# Reading an antibody interface on a 7-cyano-7-deazaguanine reductase

The target is NADPH-dependent 7-cyano-7-deazaguanine reductase from a Planctomycetota bacterium, or possibly one domain of it.

Target sequence: MPTDPAPSHDSLETFPNPRPGREFDIVIEAPEFTCVCPKTGHPDFATIRLTYTPDEKCVELKAYKLYIHAWRNVGIFHEAVTNKIADDLIAALEPVRLKLEGLFHAHGGITTSVIVNYDHNA

The site combines strand residues T14, F15, P16, T53, K57 and V96 with loop residues E13, N17, R19 through E23, P54 through E56, E94, H120 and N121. The binder is an antibody Fv made of VH and VL, each numbered sequentially along its chain.

Starting design: VH: EVQLVESGAEVKKPGSSVKVSCKASGGKFSDYVITWVRQAPGQGLEWVGGFNSFRGTANYAQKFQGRVTITADESTSTAYMELTSLTSEDTAVYYCARGHVDEPSMLDPWGQGTLVTVSS VL: DIQLTQSPSSLSASVGDRVTITCQASQDILDRFNWYQQKPGKAPNLLIYDADKLHTGVPSRFRGSGSGTDFTFTISSLQPEDIATYYCQQGYSRPRTFGQGTRLEIK

A model of the two together, with the target as the first chain:
């Protein structure tokens, strides 16, 4: 089992939404996401796609890049990591809506996509 | 010039609920985040929650989640805060205040406050 | 929740004195920081927003400074009408949180 701890939402720096009186979506793709399969110890690869409607805060991209990179030696299942990233982003951003997609690369001819949807009003 | 006028003082029994109103005049109500802050006698200020009229979203302090509902009626420019399952610890002056959507945490103006007394 | 610790909790000063109140946040909140004055029996009034910006109509003797975790509020020359309790407040995250207040009295 890898020994690295998961990063926390505290490392996700934010800045004030520059247009709080406009509704718009931000899409951020991280195509080189890596974590470790807890059963095999082999790396898992994915594209992490973040789509969110900001309320008061936007994520700072350098911090997001470092946060995503921090997963590379963490042993975690696809479903767990996608949900954890979504939870961390929701805590840091407090968005109106958020969608987080974990698009995991093929293994044995099968690809897995994990999709987390959040709506503050739901 | 924006003014906020709150409803009158209330005396309530434990276990009951209270609904305080806050009527705004002036400005564009759809640009407001109407915010509720309470102050127990001799104590400091405590944020209860708010309603962003532009987004149609309410946010509450975790301490009040499940007991408080903050709503707004744009047609009358009036916000409401309802607090249920009252205890003596809820005795306080309840202020409404305006945050603008561009600066939601900057609270100006404030209402005059509504004293809610919870006693057996 | 972000905790704000004000210092001092109370003070007495003479008319004309320079008064300083500090507020420390439990985490970096950038300049998302406001100061309020509350006179006895009245609602709070906004004095300073975004750490150092004076609200419209507020006398220039009031000043704020700081960013990150350490914030300072200053009255350059205390006046009799400045008797009040002063509160800091962070606007970085919800819930909004206030300092415990600083009661200012005139000697």
């Amino acid at each position: 089992m890898p020994t690295d701890p998961a990063p926390s939402h505290d490392s996700l720096e934010t800045f004030p939404n520059p247009r709080p009186g406009r509704e718009f979506d931000i899409v951020i793709e991280a195509p080189e996401f890596t974590c470790v399969c807890p059963k095999t110890g082999h790396p898992d690869f994915a594209t992490i796609r973040l789509t969110y409607t900001p309320d008061e805060k936007c994520v700072e991209l350098k911090a997001y890049k470092l946060y995503i990179h921090a997963w590379r030696n963490v042993g975690i299942f696809h479903e767990a990591v996608t949900n954890k990233i979504a939870d961390d982003l929701i805590a840091a951003l407090e968005p109106v809506r958020l969608k987080l997609e974990g698009l995991f690369h093929a293994h044995g001819g099968i690809t897995t996509s994990v999709i987390v949807n959040y709506d503050h009003n739901a | 010039e924006v003014q906020l006028v709150e409803s009158g003082a209330e005396v309530k029994k434990p276990g009951s609920s209270v609904k305080v109103s806050c009527k705004a005049s002036g400005g564009k109500f759809s640009d407001y985040v109407i915010t509720w802050v309470r102050q127990a006698p001799g104590q400091g200020l405590e944020w209860v929650g708010g309603f962003n009229s532009f987004r149609g979203t309410a946010n509450y302090a975790q301490k009040f989640q499940g007991r408080v509902t903050i709503t707004a009626d744009e047609s009358t420019s009036t916000a409401y805060m309802e607090l249920t399952s009252l205890t003596s610890e809820d005795t306080a002056v309840y202020y409404c205040a305006r945050g603008h959507v561009d600066e939601p945490s900057m609270l100006d103006p404030w209402g005059q406050g509504t004293l809610v007394t919870v006693s057996s | 929740d972000i905790q704000l610790t004000q210092s001092p909790s109370s003070l007495s000063a003479s008319v004309g004195d320079r008064v300083t109140i500090t507020c420390q946040a439990s985490q970096d909140i950038l300049d998302r920081f406001n100061w309020y004055q509350q006179k006895p029996g009245k609602a709070p009034n906004l004095l300073i927003y975004d750490a150092d910006k004076l609200h419209t109509g507020v006398p220039s003797r009031f000043r704020g400074s700081g960013s990150g975790t350490d914030f300072t509020f200053t009255i350059s020359s205390l006046q009799p009408e400045d008797i009040a309790t002063y509160y800091c407040q962070q606007g970085y995250s919800r819930p909004r949180t206030f300092g415990q207040g600083t009661r200012l009295e005139i000697k």

Nothing here is measured: structures are computed, and each effect on binding reflects how a model judges the predicted interface. Every trial is made from, and compared with, the best design so far, called the baseline.

## Trial 1: VH G56K/D102E

VH G56, in CDR-H2, hydrogen bonds through its backbone to target N121, while VH D102, in CDR-H3, only grazes target P20 and G21. What comes of lengthening both with G56K/D102E?

Predicted affinity is higher, and this pair becomes part of the baseline. VH K56 keeps the same backbone bond. VH E102 now rests against target P20 and G21 and hydrogen bonds to the backbone of G21. Glutamate's extra methylene plausibly supplies the reach, although neither replacement is tested alone.

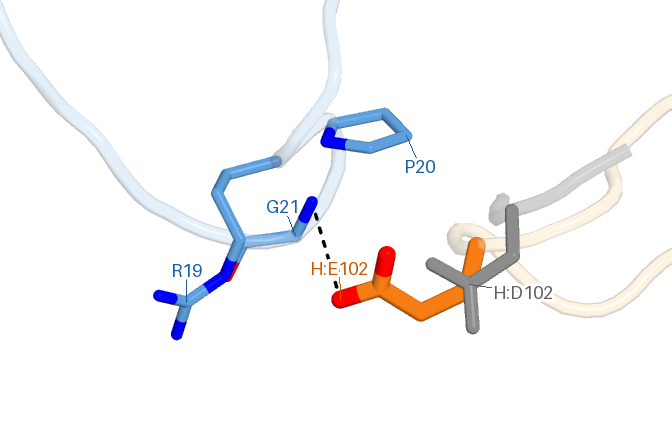
VH D102E beside target R19, P20 and G21, with the old side chain in gray, the new one in orange and the target's residues in blue. Dashes in these pictures mark polar contacts in a single prediction; the description keeps to bonds found in a majority of the models.

## Trial 2: VL R96Y

In CDR-L3, VL R96 forms a salt bridge with target E56. How does the interface respond to R96Y, which puts a neutral, polar ring there?

Computed binding goes down sharply, so the arginine stays. The tyrosine does hydrogen bond to target E56, and VL R94 adds contacts with that residue. A neutral donor appears to be a poor substitute for a positive charge beside this carboxylate.

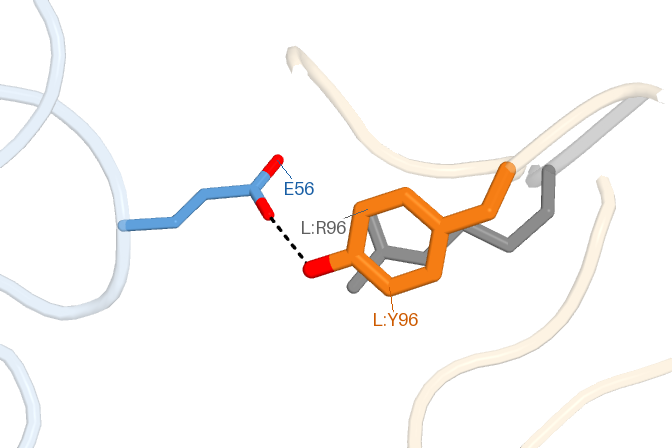
VL R96Y with target E56.

## Trial 3: VL L30Y

VL L30, in CDR-L1, lies against target P16. What happens when L30Y exchanges its branched side chain for an aromatic one?

The replacement is predicted to boost binding and joins VH G56K/D102E in the baseline. VL Y30 covers target F15 as well as P16, and hydrogen bonds to the backbone of T14. Elsewhere, VL Y92 gains a hydrogen bond to target T14 and contact with K57, and VH P104 meets target E56. Aromatic rings pack well against proline, so the likely benefit is a broader fit, with the hydroxyl anchoring it to the strand.

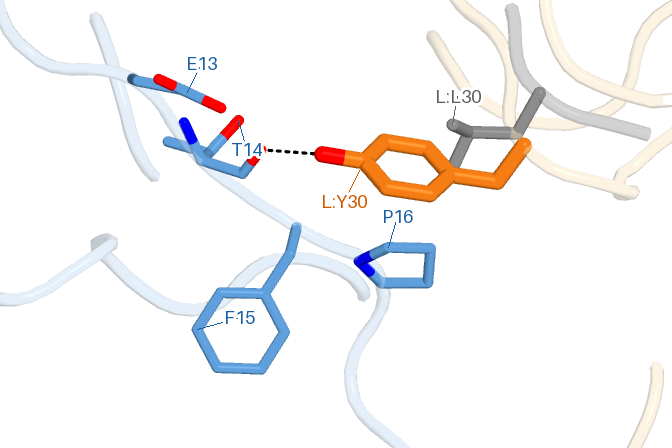
VL L30Y alongside target E13, T14, F15 and P16.

## Trial 4: VL Y30F/P95T

VL Y30 bonds to the backbone of target T14 and leans on F15 and P16, whereas VL P95, in CDR-L3, has no consistent contact with the target. Where does Y30F/P95T leave the design?

It is far less likely to bind, by the model, and is set aside. No reliable placement of the antibody emerges, so there are no new contacts to read. Phenylalanine lacks the hydroxyl, and losing proline may loosen the loop carrying VL R94 and R96. Either or both could be responsible.

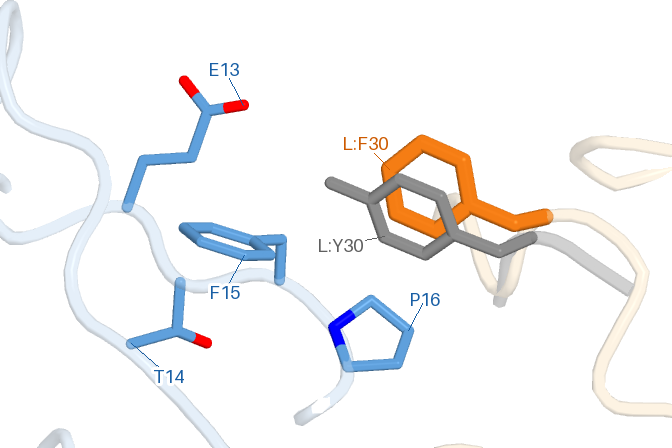
VL Y30F near target E13, T14, F15 and P16, with the variant laid onto the baseline's pose.

## Trial 5: VH F54V with VL Y30F

VH F54, in CDR-H2, sits against target G21 and R22, and VL Y30 holds the strand from target T14 to P16. What does VH F54V do in combination with VL Y30F?

Predicted affinity is much lower, and the baseline stands. Again the model cannot place the antibody with confidence. Valine offers much less surface than phenylalanine, which could matter over a glycine. VL Y30F is common to this trial and the previous one, making it a suspect, but in both it has a partner that could explain the loss.

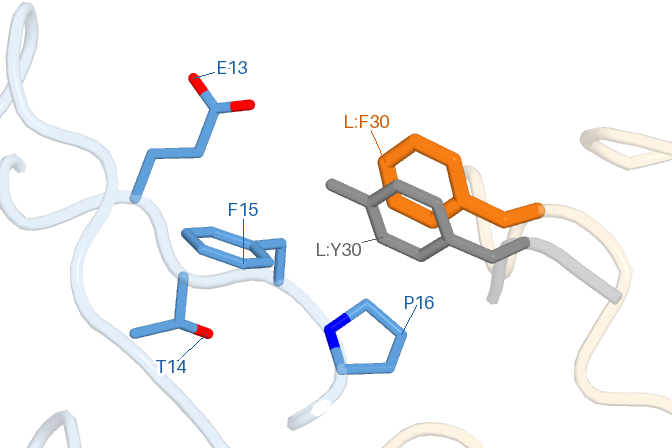
VL Y30F superimposed on the baseline's pose, with target E13, T14, F15 and P16.

## Trial 6: VL Y30R/R94N

VL R94, in CDR-L3, forms salt bridges with target D55, E56 and E94, while VL Y30 lies along target T14, F15 and P16. Y30R/R94N adds an arginine at one position and removes one at the other. Does its location matter?

The pair is predicted to destabilize the complex severely and is dropped. The binding arrangement becomes uncertain. Asparagine is short and neutral beside an acidic cluster, and the new arginine lacks tyrosine's aromatic ring. Preserving net charge does not seem to be enough, though the two effects cannot be separated.

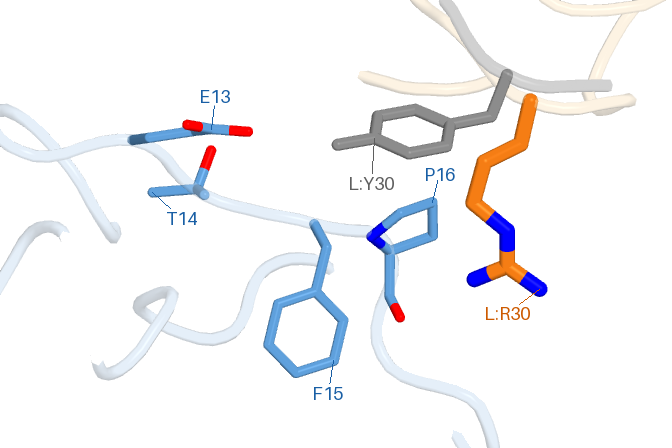
VL Y30R by target E13, T14, F15 and P16, shown on the baseline's pose.

## Trial 7: VH F54L/E102V

VH F54 contacts target G21 and R22, and VH E102 both touches G21 and bonds to its backbone. How do the aliphatic side chains of F54L/E102V fare on this loop?

Computed binding falls steeply, and neither is kept. VH L54 retains target G21 but loses R22. VH V102 merely brushes target P20 and G21, and its side chain cannot hydrogen bond. VH V101 also loses target G21, although VH R55 gains packing against target D55. The combined loss probably reflects a looser hold on the loop around target G21.

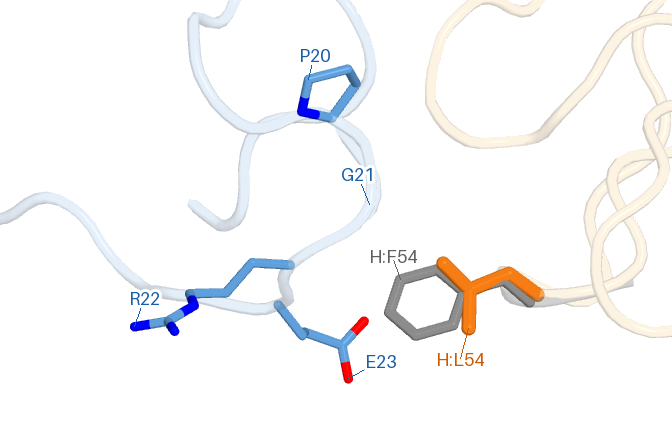
VH F54L next to target P20, G21, R22 and E23.

## Trial 8: VL Y30S

VL Y30 brings a ring to target F15 and P16 and a hydrogen bond to the backbone of T14. Y30S retains a hydroxyl on a much shorter side chain. Is that enough?

Predicted affinity is lower, so tyrosine remains. VL S30 makes no lasting contact with the target. VL Y92 also loses its packing on target P16, as does VH E102 on target G21. The ring probably serves both as a contact surface and as the spacer that delivers the hydroxyl to the strand.

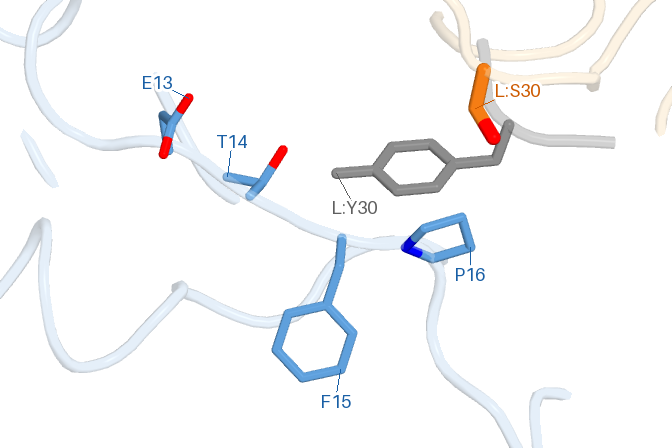
VL Y30S with target E13, T14, F15 and P16.

## Trial 9: VL R94E

VL R94 pairs with target D55, E56 and E94. What follows when R94E reverses its charge?

By the model, the antibody is much less likely to bind, and the baseline is unchanged. No dependable pose is found. The natural inference is that the salt bridges are lost and that another carboxylate is repelled by the acidic cluster.

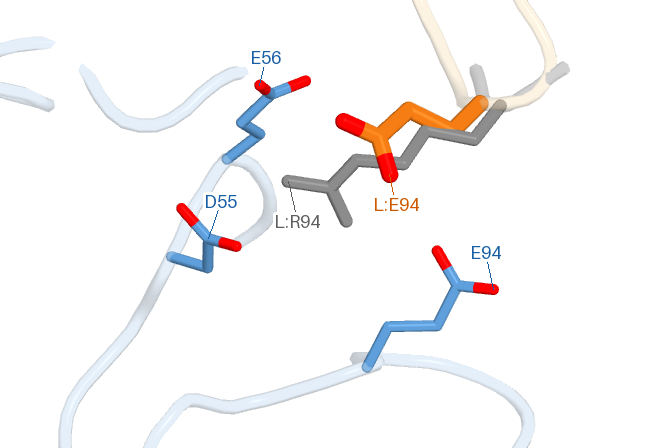
VL R94E placed on the baseline's pose beside target D55, E56 and E94.

## Trial 10: VL R94L

R94L offers a neutral, hydrophobic side chain where VL R94 bridges to target D55, E56 and E94. Can leucine stand in?

It is predicted to diminish binding greatly, and arginine is retained. The model again settles on no convincing pose. Leucine brings no repelling charge, so repulsion cannot be the whole explanation at this position. Glutamate and leucine, like the asparagine of trial 6, lack a positive charge, which is probably what the cluster needs.

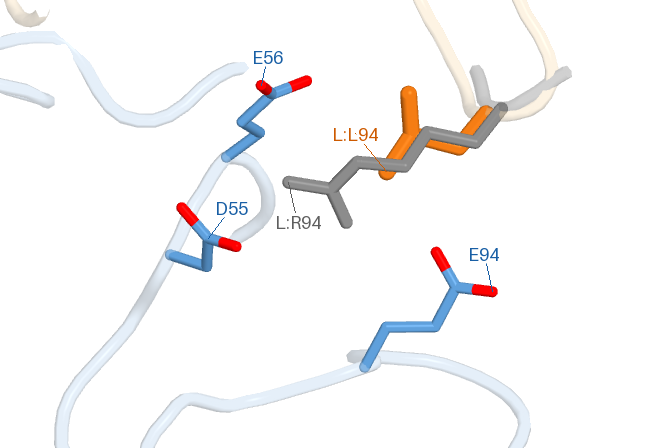
VL R94L with target D55, E56 and E94, overlaid on the baseline's pose.

## Trial 11: VH N59L

VH N59, in CDR-H2, makes only glancing contact with target D55 and H120. What is the effect of N59L, which is similar in size but nonpolar?

Computed binding goes down, and the replacement is discarded. VH L59 just skims target H120, and VH E102 loses its bond to the backbone of target G21. A polar residue may suit the neighborhood of target D55 better, but such faint local contacts do not really explain the result.

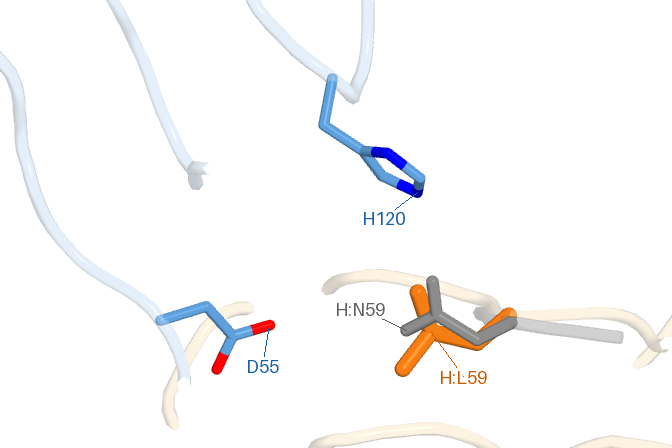
VH N59L near target D55 and H120.

## Trial 12: VL R96S

VL R96 holds a salt bridge to target E56. How does a small polar residue, introduced by R96S, compare?

This is predicted to destabilize the complex strongly, so the baseline holds. VL S96 has no persistent target contact, and VH P104 loses its contact with target E56. Tyrosine reaches that glutamate and serine does not, yet both bring large predicted losses. The missing charge is the likeliest common cause.

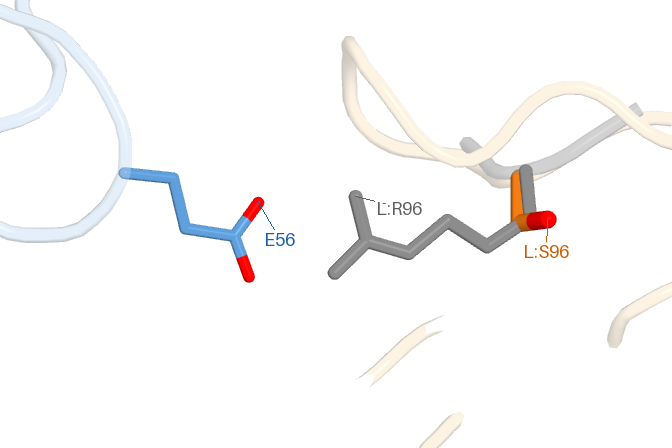
VL R96S beside target E56.

## Trial 13: VH T57L with VL Y30S

VH T57, in CDR-H2, rests on target H120, and VL Y30 engages target T14, F15 and P16. What results from enlarging the first with VH T57L while shrinking the second with VL Y30S?

Predicted affinity is far lower, and neither replacement goes forward. VH L57 touches target V96 as well as H120, and VH R55 gains packing on target D55. VL S30 is again out of steady contact, and VL Y92 loses target K57. The drop exceeds that for VL Y30S alone, suggesting that the leucine adds a cost here despite its wider contact.

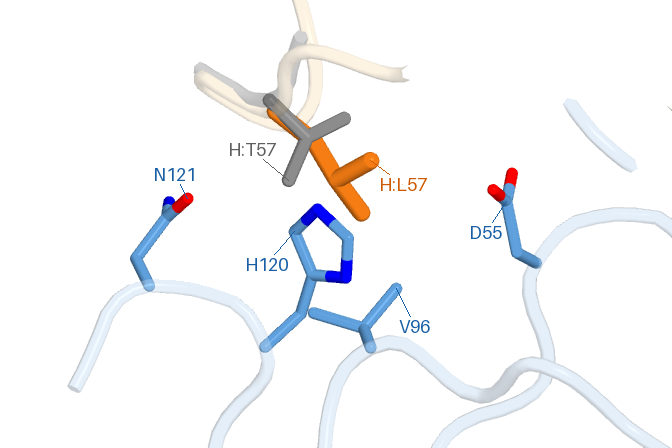
VH T57L among target D55, V96, H120 and N121.

## Trial 14: VH P104W

VH P104, in CDR-H3, nestles against target P20 and E56. What does the much larger ring system of P104W do there?

The design is less likely to bind, by the model, and proline stays. VH W104 touches the same target residues. VH R55 gains packing on target D55 but loses its salt bridge to E23, while VH E102 loses both its bond and its packing at target G21. Extra bulk, or the loss of proline's backbone constraint, may shift the neighboring contacts.

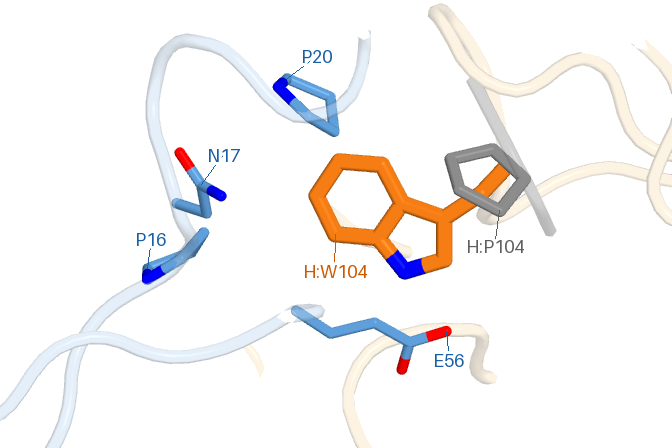
VH P104W with target P16, N17, P20 and E56.

## Trial 15: VH P104I with VL Y92H

VH P104 meets target P20 and E56. VL Y92, in CDR-L3, hydrogen bonds to the backbone and side chain of target T14 and lies against F15, P16 and K57. How does VH P104I fare together with VL Y92H?

Computed binding drops a long way, and both are left behind. VH I104 preserves proline's contacts, but VL H92 keeps only target P16. VH E102 again loses its hold on target G21, while VH R55 and VL R94 add packing on target D55 and E56, respectively. Histidine may be too short to span the strand, and the recurring change at VH E102 hints that proline shapes CDR-H3. The share of each replacement is unknown.

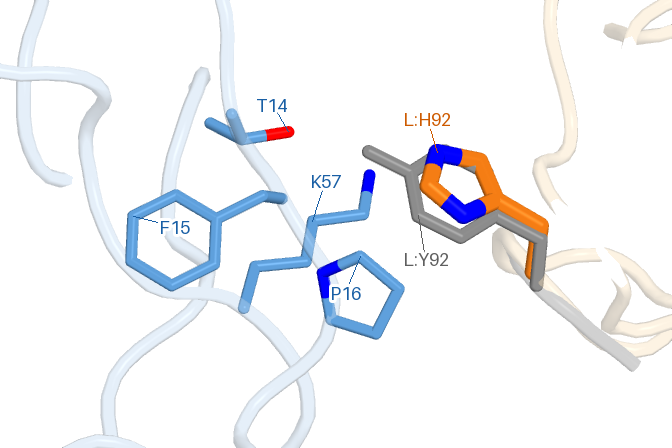
VL Y92H facing target T14, F15, P16 and K57.

## Trial 16: VL Y92Q

VL Y92 bonds to target T14 and contacts F15, P16 and K57. Y92Q keeps the ability to hydrogen bond but removes the ring. Can a flexible amide do the same work?

The replacement is predicted to diminish binding and is not adopted. VL Q92 only brushes target P16 and K57, the bonds to T14 disappear, and VH E102 loses packing on target G21. Like histidine, glutamine seems unable to combine tyrosine's reach with its broad face.

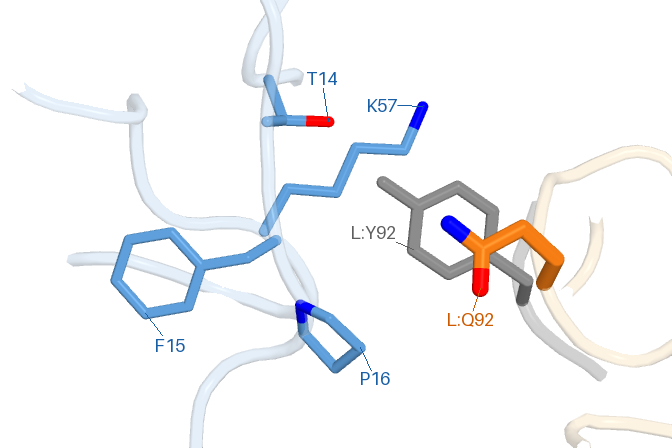
VL Y92Q with target T14, F15, P16 and K57.

## What this target wants from a binder

The best design overall comes from trial 3 and carries VH G56K/D102E and VL L30Y. Its predicted affinity is much higher than that of the starting design, and its interface is modelled with confidence.

Final design: VH: EVQLVESGAEVKKPGSSVKVSCKASGGKFSDYVITWVRQAPGQGLEWVGGFNSFRKTANYAQKFQGRVTITADESTSTAYMELTSLTSEDTAVYYCARGHVEEPSMLDPWGQGTLVTVSS VL: DIQLTQSPSSLSASVGDRVTITCQASQDIYDRFNWYQQKPGKAPNLLIYDADKLHTGVPSRFRGSGSGTDFTFTISSLQPEDIATYYCQQGYSRPRTFGQGTRLEIK

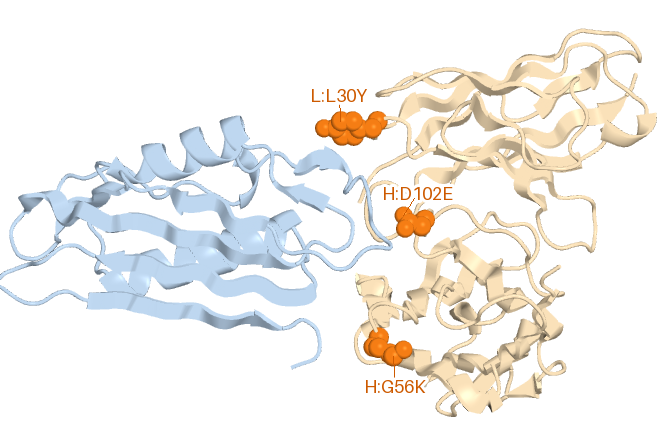
The whole final complex, with the target in pale blue, the binder in pale orange and the side chains that differ from the start as orange spheres.

At the acidic cluster of target D55, E56 and E94, the predictions favor long, positive side chains: arginine at VL 94 and VL 96. Along target T14 to P16, they favor tyrosine at VL 30 and VL 92, where a ring can pack while a hydroxyl reaches T14.

Around target P20 to R22, the favored design has phenylalanine at VH 54, glutamate at VH 102 and compact proline at VH 104, though the evidence for the first two comes only from paired replacements. VH R55 ties into target E23, D55 and the backbone of P20 and P54, while the backbones of VH K56 and A58 bond to target N121 and H120. The roles of these bonds rest on the modelled structure alone.

The predictions argue against neutralizing or reversing the VL arginines, shortening the tyrosines, adding bulk at VH 104, and placing leucine at VH 59 or, less certainly, VH 57.